The surface this nanobody covers is a mostly helical face of a winged helix-turn-helix protein from Pseudomonadales, where leucines and alanines lie among charged and amide side chains. All the structures and binding outcomes here are computed, not measured.

Target: MARPAAPFFLSPSDADMLQGWLRMGSLPQSIGQRARILLLLANGLTPKEISEQLQVSAPVVFKWRKRYQETGLEGLSDLRRSGAPRKLNEAKIKGFRPTSTR

Starting binder: DVQLVESGGGLVQPGGSLRLSCAASGFRLRSLGNGWFRQAPGKEREFIGAISAPGRKTYYAVSEKGRFTISRDNSKNTLYLQMNSLRPEDTAVYYCAAVYLFRPGSYDPDKYDYWGQGTLVTVSS

The predicted pose of the binder on its target:
């Protein structure tokens, strides 16, 4: 069986990006939910506490924690199609683009 | 649905004390960062202090240190602001607010996600 759960870390720049996304009126609901999950994890809430707060299942919380750990913010836009939502980049709100490519 | 409702404002004499309440519904206050702001007529909203979630660490604006105390009663899902040694310049509308992630230095009102309607505090002789 796996070791105890690893600590969750959310970089300051990613946290700023996620918080900025949540203030966008055009943010897709699914992206907003994923952002809230990550921000609450960074607060130190357990998956159970987040599940209660956001009315999502604990497996959904585990899924998005793992996705972020594997692929950063790009993983939030659903890897089966690409990238941060293009509509976020086309919005009038500057500074919400993902950080420049590697 | 998320709501924050402030209460406890009113008229108080200089040197007096007042305790403000902020009742939350639709979410648990302990799950988010919670803050108090105020806005005097003609001025911008100004940070008073905040309490982190879930660590319960408190942060205060330098000018308010020692006079104001933030506390939270999780069983009532209510945030409090105890204000002592009140001065006429404390006259303002007081707002509570919540944010998904509070970090030291997050004093900008534009970073907060939810806001109450405000409660007026008047400090006058």
């Amino acid at each position: 069986m796996a070791r105890p759960a690893a600590p969750f870390f959310l970089s300051p720049s990613d946290a700023d990006m996620l918080q900025g996304w949540l203030r966008m009126g055009s943010l897709p609901q699914s992206i907003g939910q994923r952002a809230r999950i990550l921000l609450l994890l960074a607060n130190g809430l357990t998956p159970k506490e987040i599940s209660e707060q956001l009315q999502v299942s604990a497996p959904v919380v585990f899924k998005w924690r793992k996705r972020y750990q594997e692929t950063g913010l790009e993983g939030l836009s659903d890897l089966r199609r690409s990238g941060a939502p293009r509509k976020l980049n086309e919005a009038k709100i500057k500074g919400f683009r993902p950080t420049s490519t590697r | 649905d998320v709501q924050l409702v402030e209460s406890g404002g009113g008229l108080v004499q200089p040197g007096g004390s007042l305790r403000l309440s902020c009742a939350a519904s639709g979410f648990r206050l302990r799950s988010l960062g919670n803050g108090w702001f105020r806005q005097a007529p003609g001025k911008e909203r100004e940070f008073i202090g905040a309490i982190s979630a879930p660590g319960r660490k408190t942060y205060y604006a330098v000018s308010e240190k020692g006079r104001f105390t933030i506390s939270r009663d999780n069983s009532k899902n209510t945030l409090y602001l105890q204000m002592n040694s009140l001065r006429p310049e404390d006259t303002a509308v007081y707002y509570c607010a919540a944010v998904y992630l509070f970090r030291p230095g997050s004093y900008d009102p534009d970073k907060y996600d939810y806001w109450g309607q405000g409660t007026l505090v008047t400090v006058s002789s």

Numbering is sequential along each chain, not by an antibody scheme. In the binder's CDR3, Tyr100 and Leu101 cover the target's leucine patch around Leu39, while Arg103 and Asp110 reach its Asp16 and Arg23. CDR1 meets target Asn43, Glu49 and Gln53, and CDR2 rests beside Gly44. Mutated residues are always the binder's, and their contact partners the target's.

The first candidate has serine in place of Pro104, which makes no lasting contact, and leucine in place of Asp113, which grazes Leu22. The predicted binding verdict is unfavorable. No reliable complex emerges, so contacts cannot explain the loss.

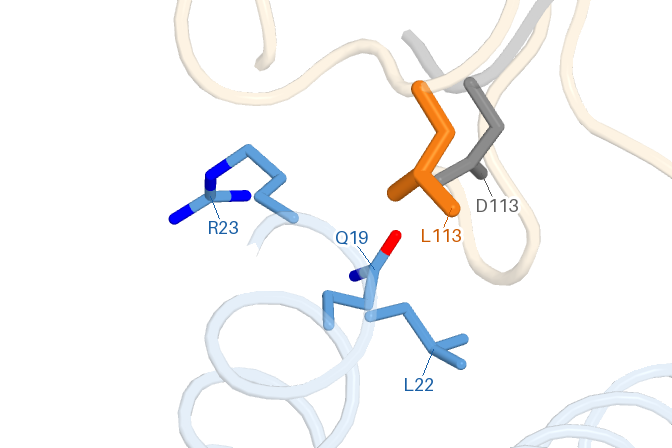
Leucine in place of Asp113 near target Gln19, Leu22 and Arg23, with the old side chain gray, the new one orange and target residues blue. Throughout, dashed lines are the polar contacts of just the one model drawn; the description keeps to bonds found in a majority of the models.

Next come arginine in place of Pro54, which lies against Gly44 and Leu45, and leucine in place of Arg103, which salt-bridges Asp16 and hydrogen-bonds to the Pro12 backbone. Here the pair lowers predicted binding. The binder's placement is uncertain, and either mutation could be responsible.

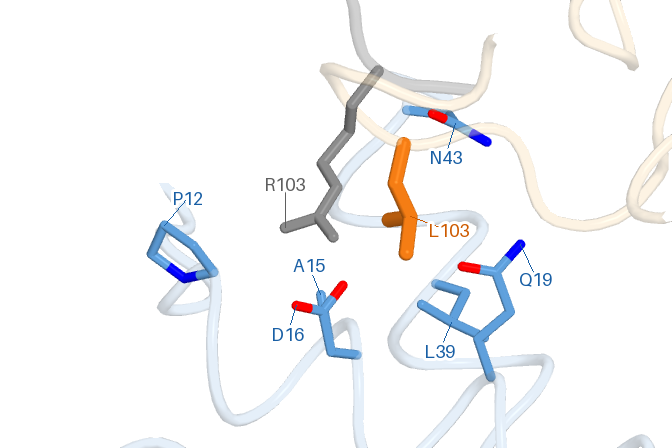
Leucine in place of Arg103, with target Pro12, Ala15 and Asp16.

Another candidate combines leucine in place of Arg103 with phenylalanine in place of Tyr100. That tyrosine nestles among Leu22, Arg36, Leu39 and Leu40, hydrogen-bonding to Arg36 and, through backbone, Asn43. Carrying both, the nanobody is predicted to bind more weakly than the running best, still the starting design. Its pose is unresolved. Losing the hydroxyl may cost the Arg36 bond, though that change is not isolated.

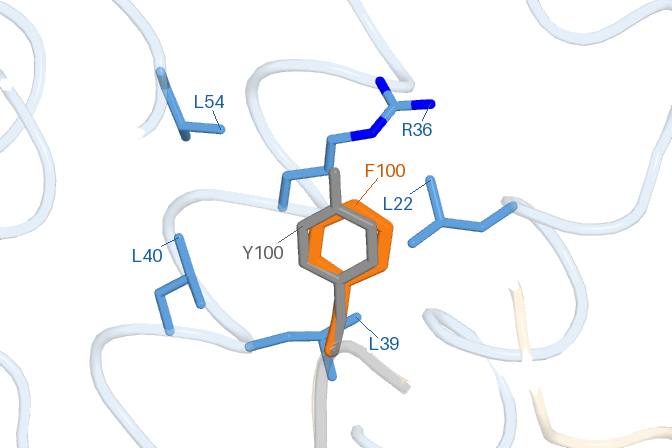
Phenylalanine in place of Tyr100, overlaid on the earlier pose among target Leu22, Arg36, Leu39 and Leu40.

Now take asparagine in place of Gly105, which has no regular partner, and leucine in place of Asp113, at the edge of Leu22. With these, the modelled complex seems far more tightly bound, and it becomes the running best. Leu113 settles against Leu22 and Arg23, plausibly because leucine suits their hydrocarbon portions better than a carboxylate does. Binder Ser31 gains packing with Leu45, Arg103 with Pro12, and Tyr100 a backbone hydrogen bond to Gln19. Asn105 finds no steady partner but could contribute through loop shape.

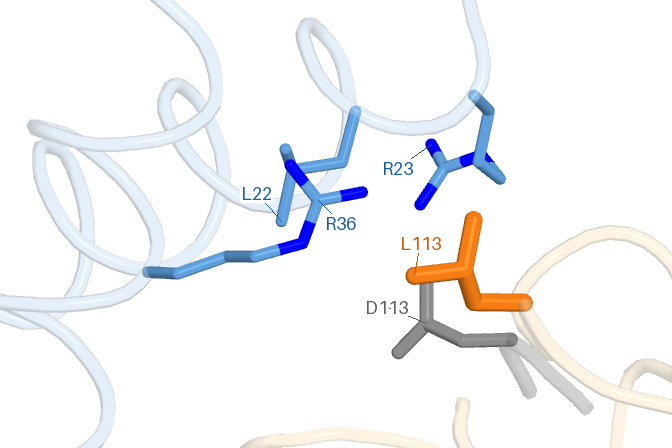
Leucine in place of Asp113, beside target Leu22, Arg23 and Arg36.

Onto that design go arginine in place of Pro54, now just brushing Ala42 and Asn43, and serine in place of the noncontacting Pro104. This form is predicted to grip the target far less tightly, with no dependable pose. Proline restricts the backbone, so replacing both may loosen the binding loops.

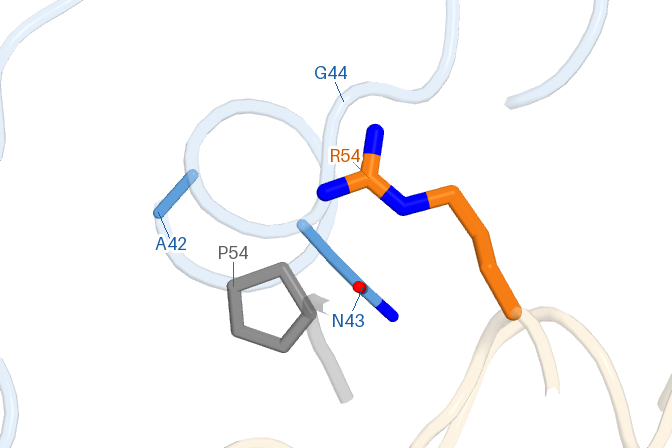
Arginine in place of Pro54, overlaid on the earlier pose by target Ala42, Asn43 and Gly44.

Serine in place of Pro104 is then paired with serine in place of Arg30, which salt-bridges Glu49. Looking at this pair, the computed verdict is strongly unfavorable. There is no trustworthy structure to inspect, but Ser104 recurring in losing candidates suggests that the proline supports CDR3.

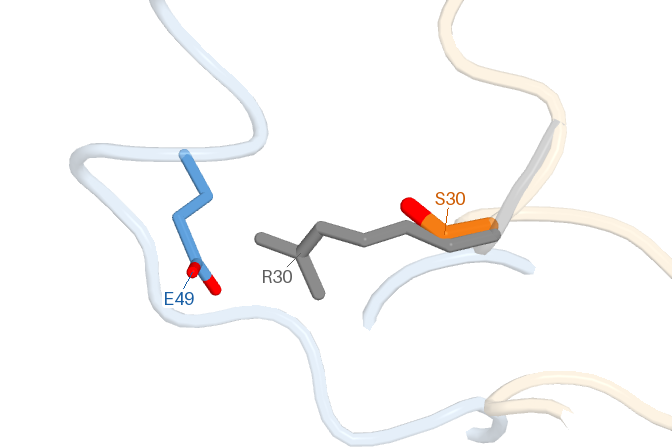
Serine in place of Arg30, overlaid on the earlier pose near target Glu49.

The next candidate puts alanine in place of Ser31, which contacts Asn43 and Leu45 and hydrogen-bonds to Gln53, and glycine in place of Arg56, which skims Asn43. Here the mutations lower expected binding. Ala31 keeps the backbone bond to Asn43 and the Leu45 packing but loses the Gln53 bond, while Gly56 has no stable contact. The missing hydroxyl is one likely cost, and a floppier CDR2 could be another.

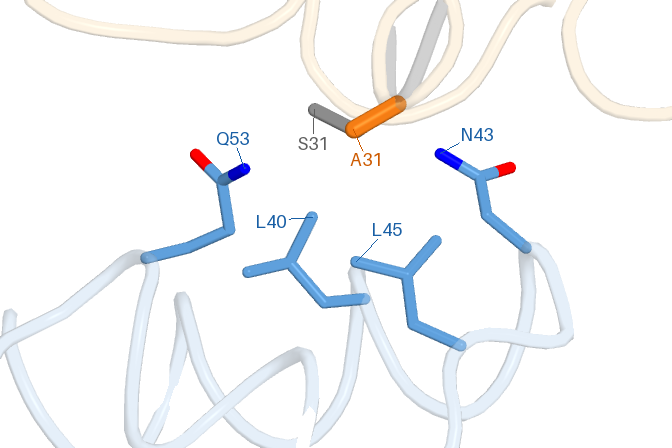
Alanine in place of Ser31, with target Asn43, Leu45 and Gln53.

Consider aspartate in place of Tyr100, the ring on the leucine patch, with tyrosine in place of Arg103, which lies against Pro12 and pairs with Asp16. Carrying these, the binder is predicted to be much weaker than the running best. It cannot be placed reliably. A small charged group is probably a poor substitute for an aromatic ring among leucines, even with Arg36 nearby.

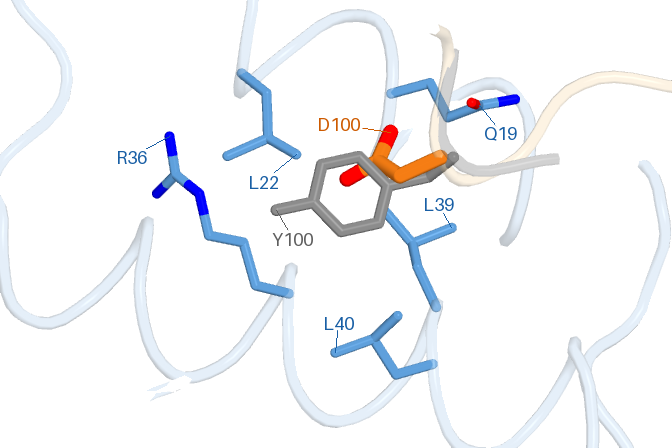
Aspartate in place of Tyr100, overlaid on the earlier pose among target Leu22, Arg36, Leu39 and Leu40.

Then come asparagine in place of Arg56, lightly touching Asn43, and tyrosine in place of Lys111, whose positive charge sits near Arg23. With this pair, the modelled complex seems more loosely bound. Tyr111 leans on Arg23 and Asn56 has no steady partner. Elsewhere, binder Phe27 gains Gln53 and Arg28 bridges to Glu49, while Leu101 loses Ala42. These mostly added contacts do not readily explain the decline.

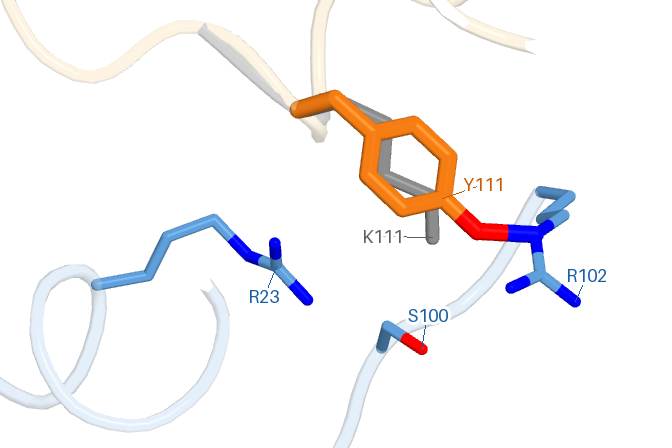
Tyrosine in place of Lys111, with the target's Arg23, Ser100 and Arg102.

Leucine in place of Arg103, the partner of Pro12 and Asp16, now accompanies phenylalanine in place of Leu113, which covers Leu22 and Arg23. This form is computed to grip far less tightly, and its position is unclear. The ring may be too bulky where leucine fits, although the two effects cannot be separated.

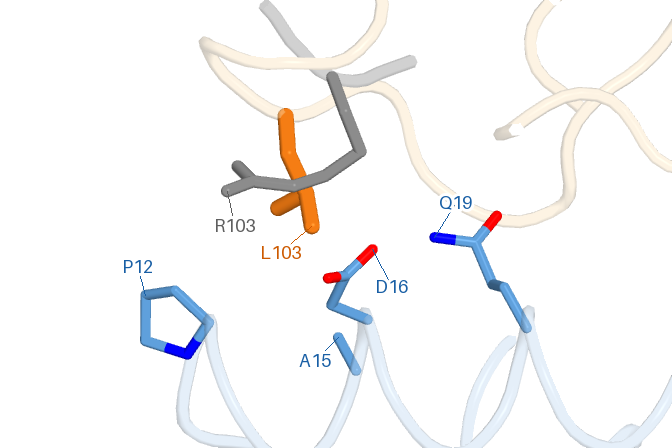
Leucine in place of Arg103, near target Pro12, Ala15, Asp16 and Gln19.

Another candidate has glutamine in place of Tyr100, on the leucine patch, and arginine in place of Asp110, which makes a backbone hydrogen bond with Arg23. The predicted verdict is strongly unfavorable, with no convincing bound arrangement. Glutamine presumably cannot match the ring's packing, and the added positive charge may repel Arg23.

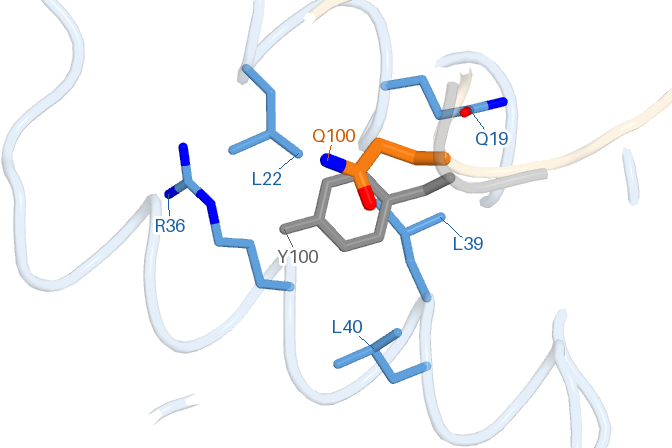
Glutamine in place of Tyr100, overlaid on the earlier pose among target Gln19, Leu22, Arg36 and Leu39.

Next is valine in place of Leu101, which touches Leu39, Ala42 and Asn43, together with leucine in place of Arg103, still salt-bridged to Asp16. Here the pair raises predicted binding, and both join the running best. Val101 keeps the backbone bond to Gln19 and sits against Ala15 and Leu39, while Leu103 covers Pro12, Ala15 and Asp16. Binder Asn105 now hydrogen-bonds to Asp16, Pro54 meets Asn43, and Lys111 gains a backbone bond to Arg23. Nonpolar packing around Ala15 and a new partner for Asp16 may outweigh the lost salt bridge. Since Leu103 appeared in earlier losers, its value probably depends on the accompanying mutation.

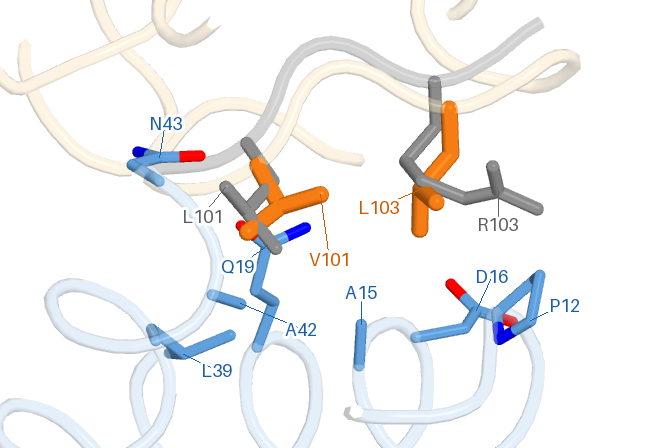
Valine in place of Leu101 and leucine in place of Arg103, with target Pro12, Ala15, Asp16 and Leu39.

On this background comes arginine in place of Pro54, now against Asn43, with serine in place of Pro104, still without a partner. Carrying them, the binder is expected to be much weaker than the running best. Again no clear pose forms, consistent with a structural role for one or both prolines.

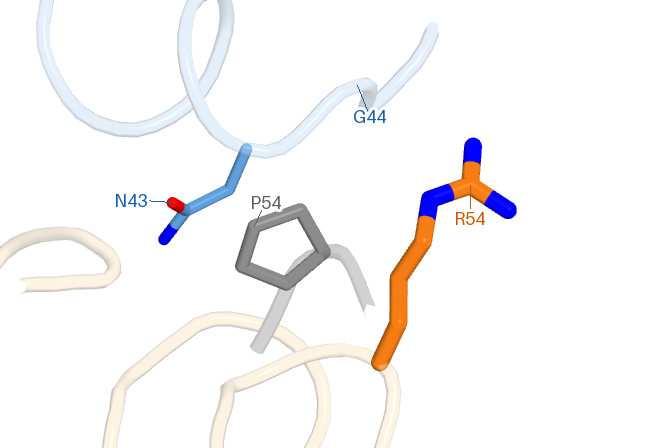
Arginine in place of Pro54, overlaid on the earlier pose by target Asn43 and Gly44.

Arginine in place of Pro54, at Asn43, is also tried with methionine in place of Asn34, a CDR1 residue with no persistent contact. With these, the computed complex seems far more loosely bound, and its geometry is uncertain. Suspicion falls on Arg54, which may be too long for the spot proline fills.

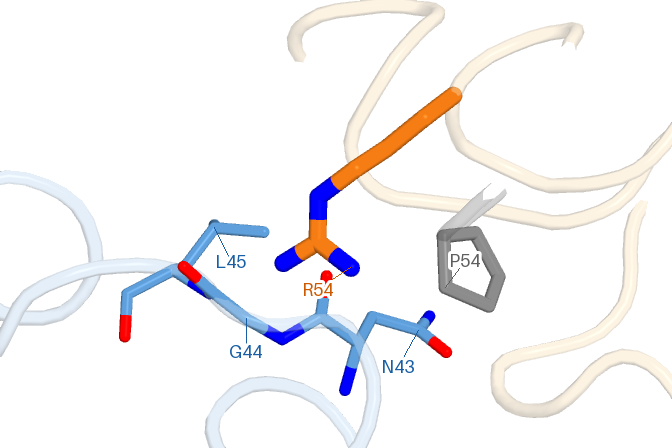
Arginine in place of Pro54, overlaid on the earlier pose by target Asn43, Gly44 and Leu45.

Methionine in place of Asn34 is then combined with glutamate in place of Asp110, the backbone partner of Arg23. This form is predicted to grip about as tightly, and the running best stays. Met34 has no steady contact, Glu110 preserves both charge and backbone bond, and binder Phe27 picks up Gln53. The apparent tolerance of methionine points further toward Arg54 as the previous candidate's problem.

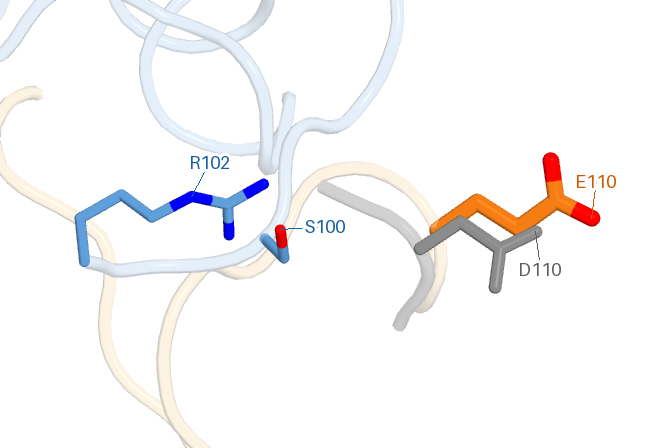
Glutamate in place of Asp110, with the target's Ser100 and Arg102.

Now consider histidine in place of Pro54, against Asn43, and aspartate in place of Lys111, which has a backbone bond to Arg23 despite their like charges. Looking at these, the modelled verdict is strongly unfavorable, with no reliable pose. Charge reversal might seem to suit Arg23, but losing the proline, the lysine or both apparently costs more.

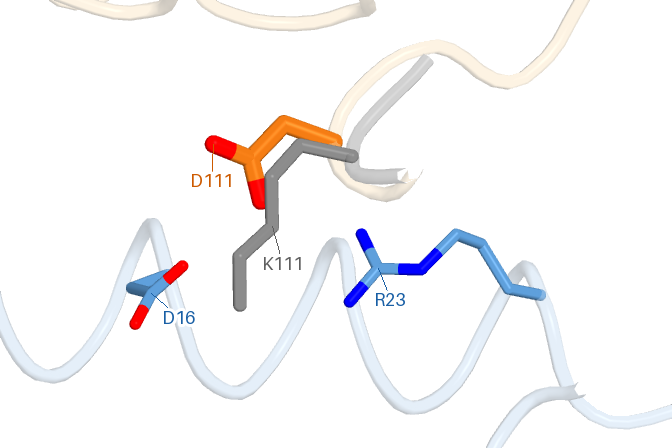
Aspartate in place of Lys111, overlaid on the earlier pose near target Asp16 and Arg23.

Another candidate has serine in place of Arg30, the salt-bridge partner of Glu49, and arginine in place of Asp108, which has no lasting contact. Here the mutations raise predicted binding, and both are kept. Neither new residue holds onto the target, but binder Lys111 gains a salt bridge to Asp16. Removing the nearby aspartate may free that lysine, though neither mutation is tested alone. The Glu49 bridge looks dispensable in this setting.

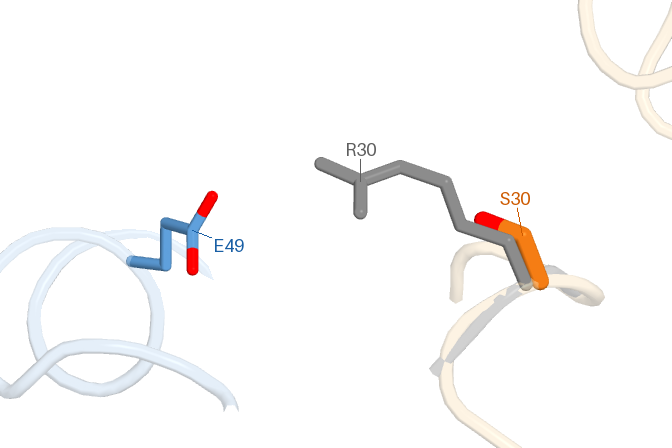
Serine in place of Arg30, near target Glu49.

That makes the overall best the design with Ser30, Val101, Leu103, Asn105, Arg108 and Leu113. Its interface is confidently modelled, and it is predicted to bind far better than the start.

Final binder: DVQLVESGGGLVQPGGSLRLSCAASGFRLSSLGNGWFRQAPGKEREFIGAISAPGRKTYYAVSEKGRFTISRDNSKNTLYLQMNSLRPEDTAVYYCAAVYVFLPNSYRPDKYLYWGQGTLVTVSS

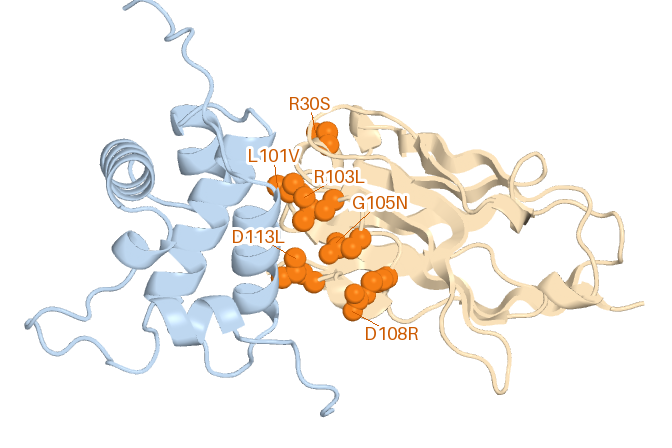
The whole final complex, with the target pale blue, the binder pale orange and side chains that differ from the start as orange spheres.

For this target, the predictions favor a CDR3 with a nonpolar core: tyrosine at 100 to cover the leucine patch and bond to Arg36, valine at 101 with leucine at 103 around Ala15, and leucine at 113 against Leu22 and Arg23. Polar binder residues complete the rim, with Asn105 and Lys111 at Asp16, aspartate or glutamate at 110 by Arg23, and Ser31 at Gln53.

Because the mutations come in pairs, advice on any single position is an inference. Still, the predictions favor keeping Pro54 and Pro104 despite their sparse contacts, and they argue against replacing Tyr100 or Lys111, removing the Ser31 hydroxyl, putting arginine at 110 or enlarging Leu113 to an aromatic ring.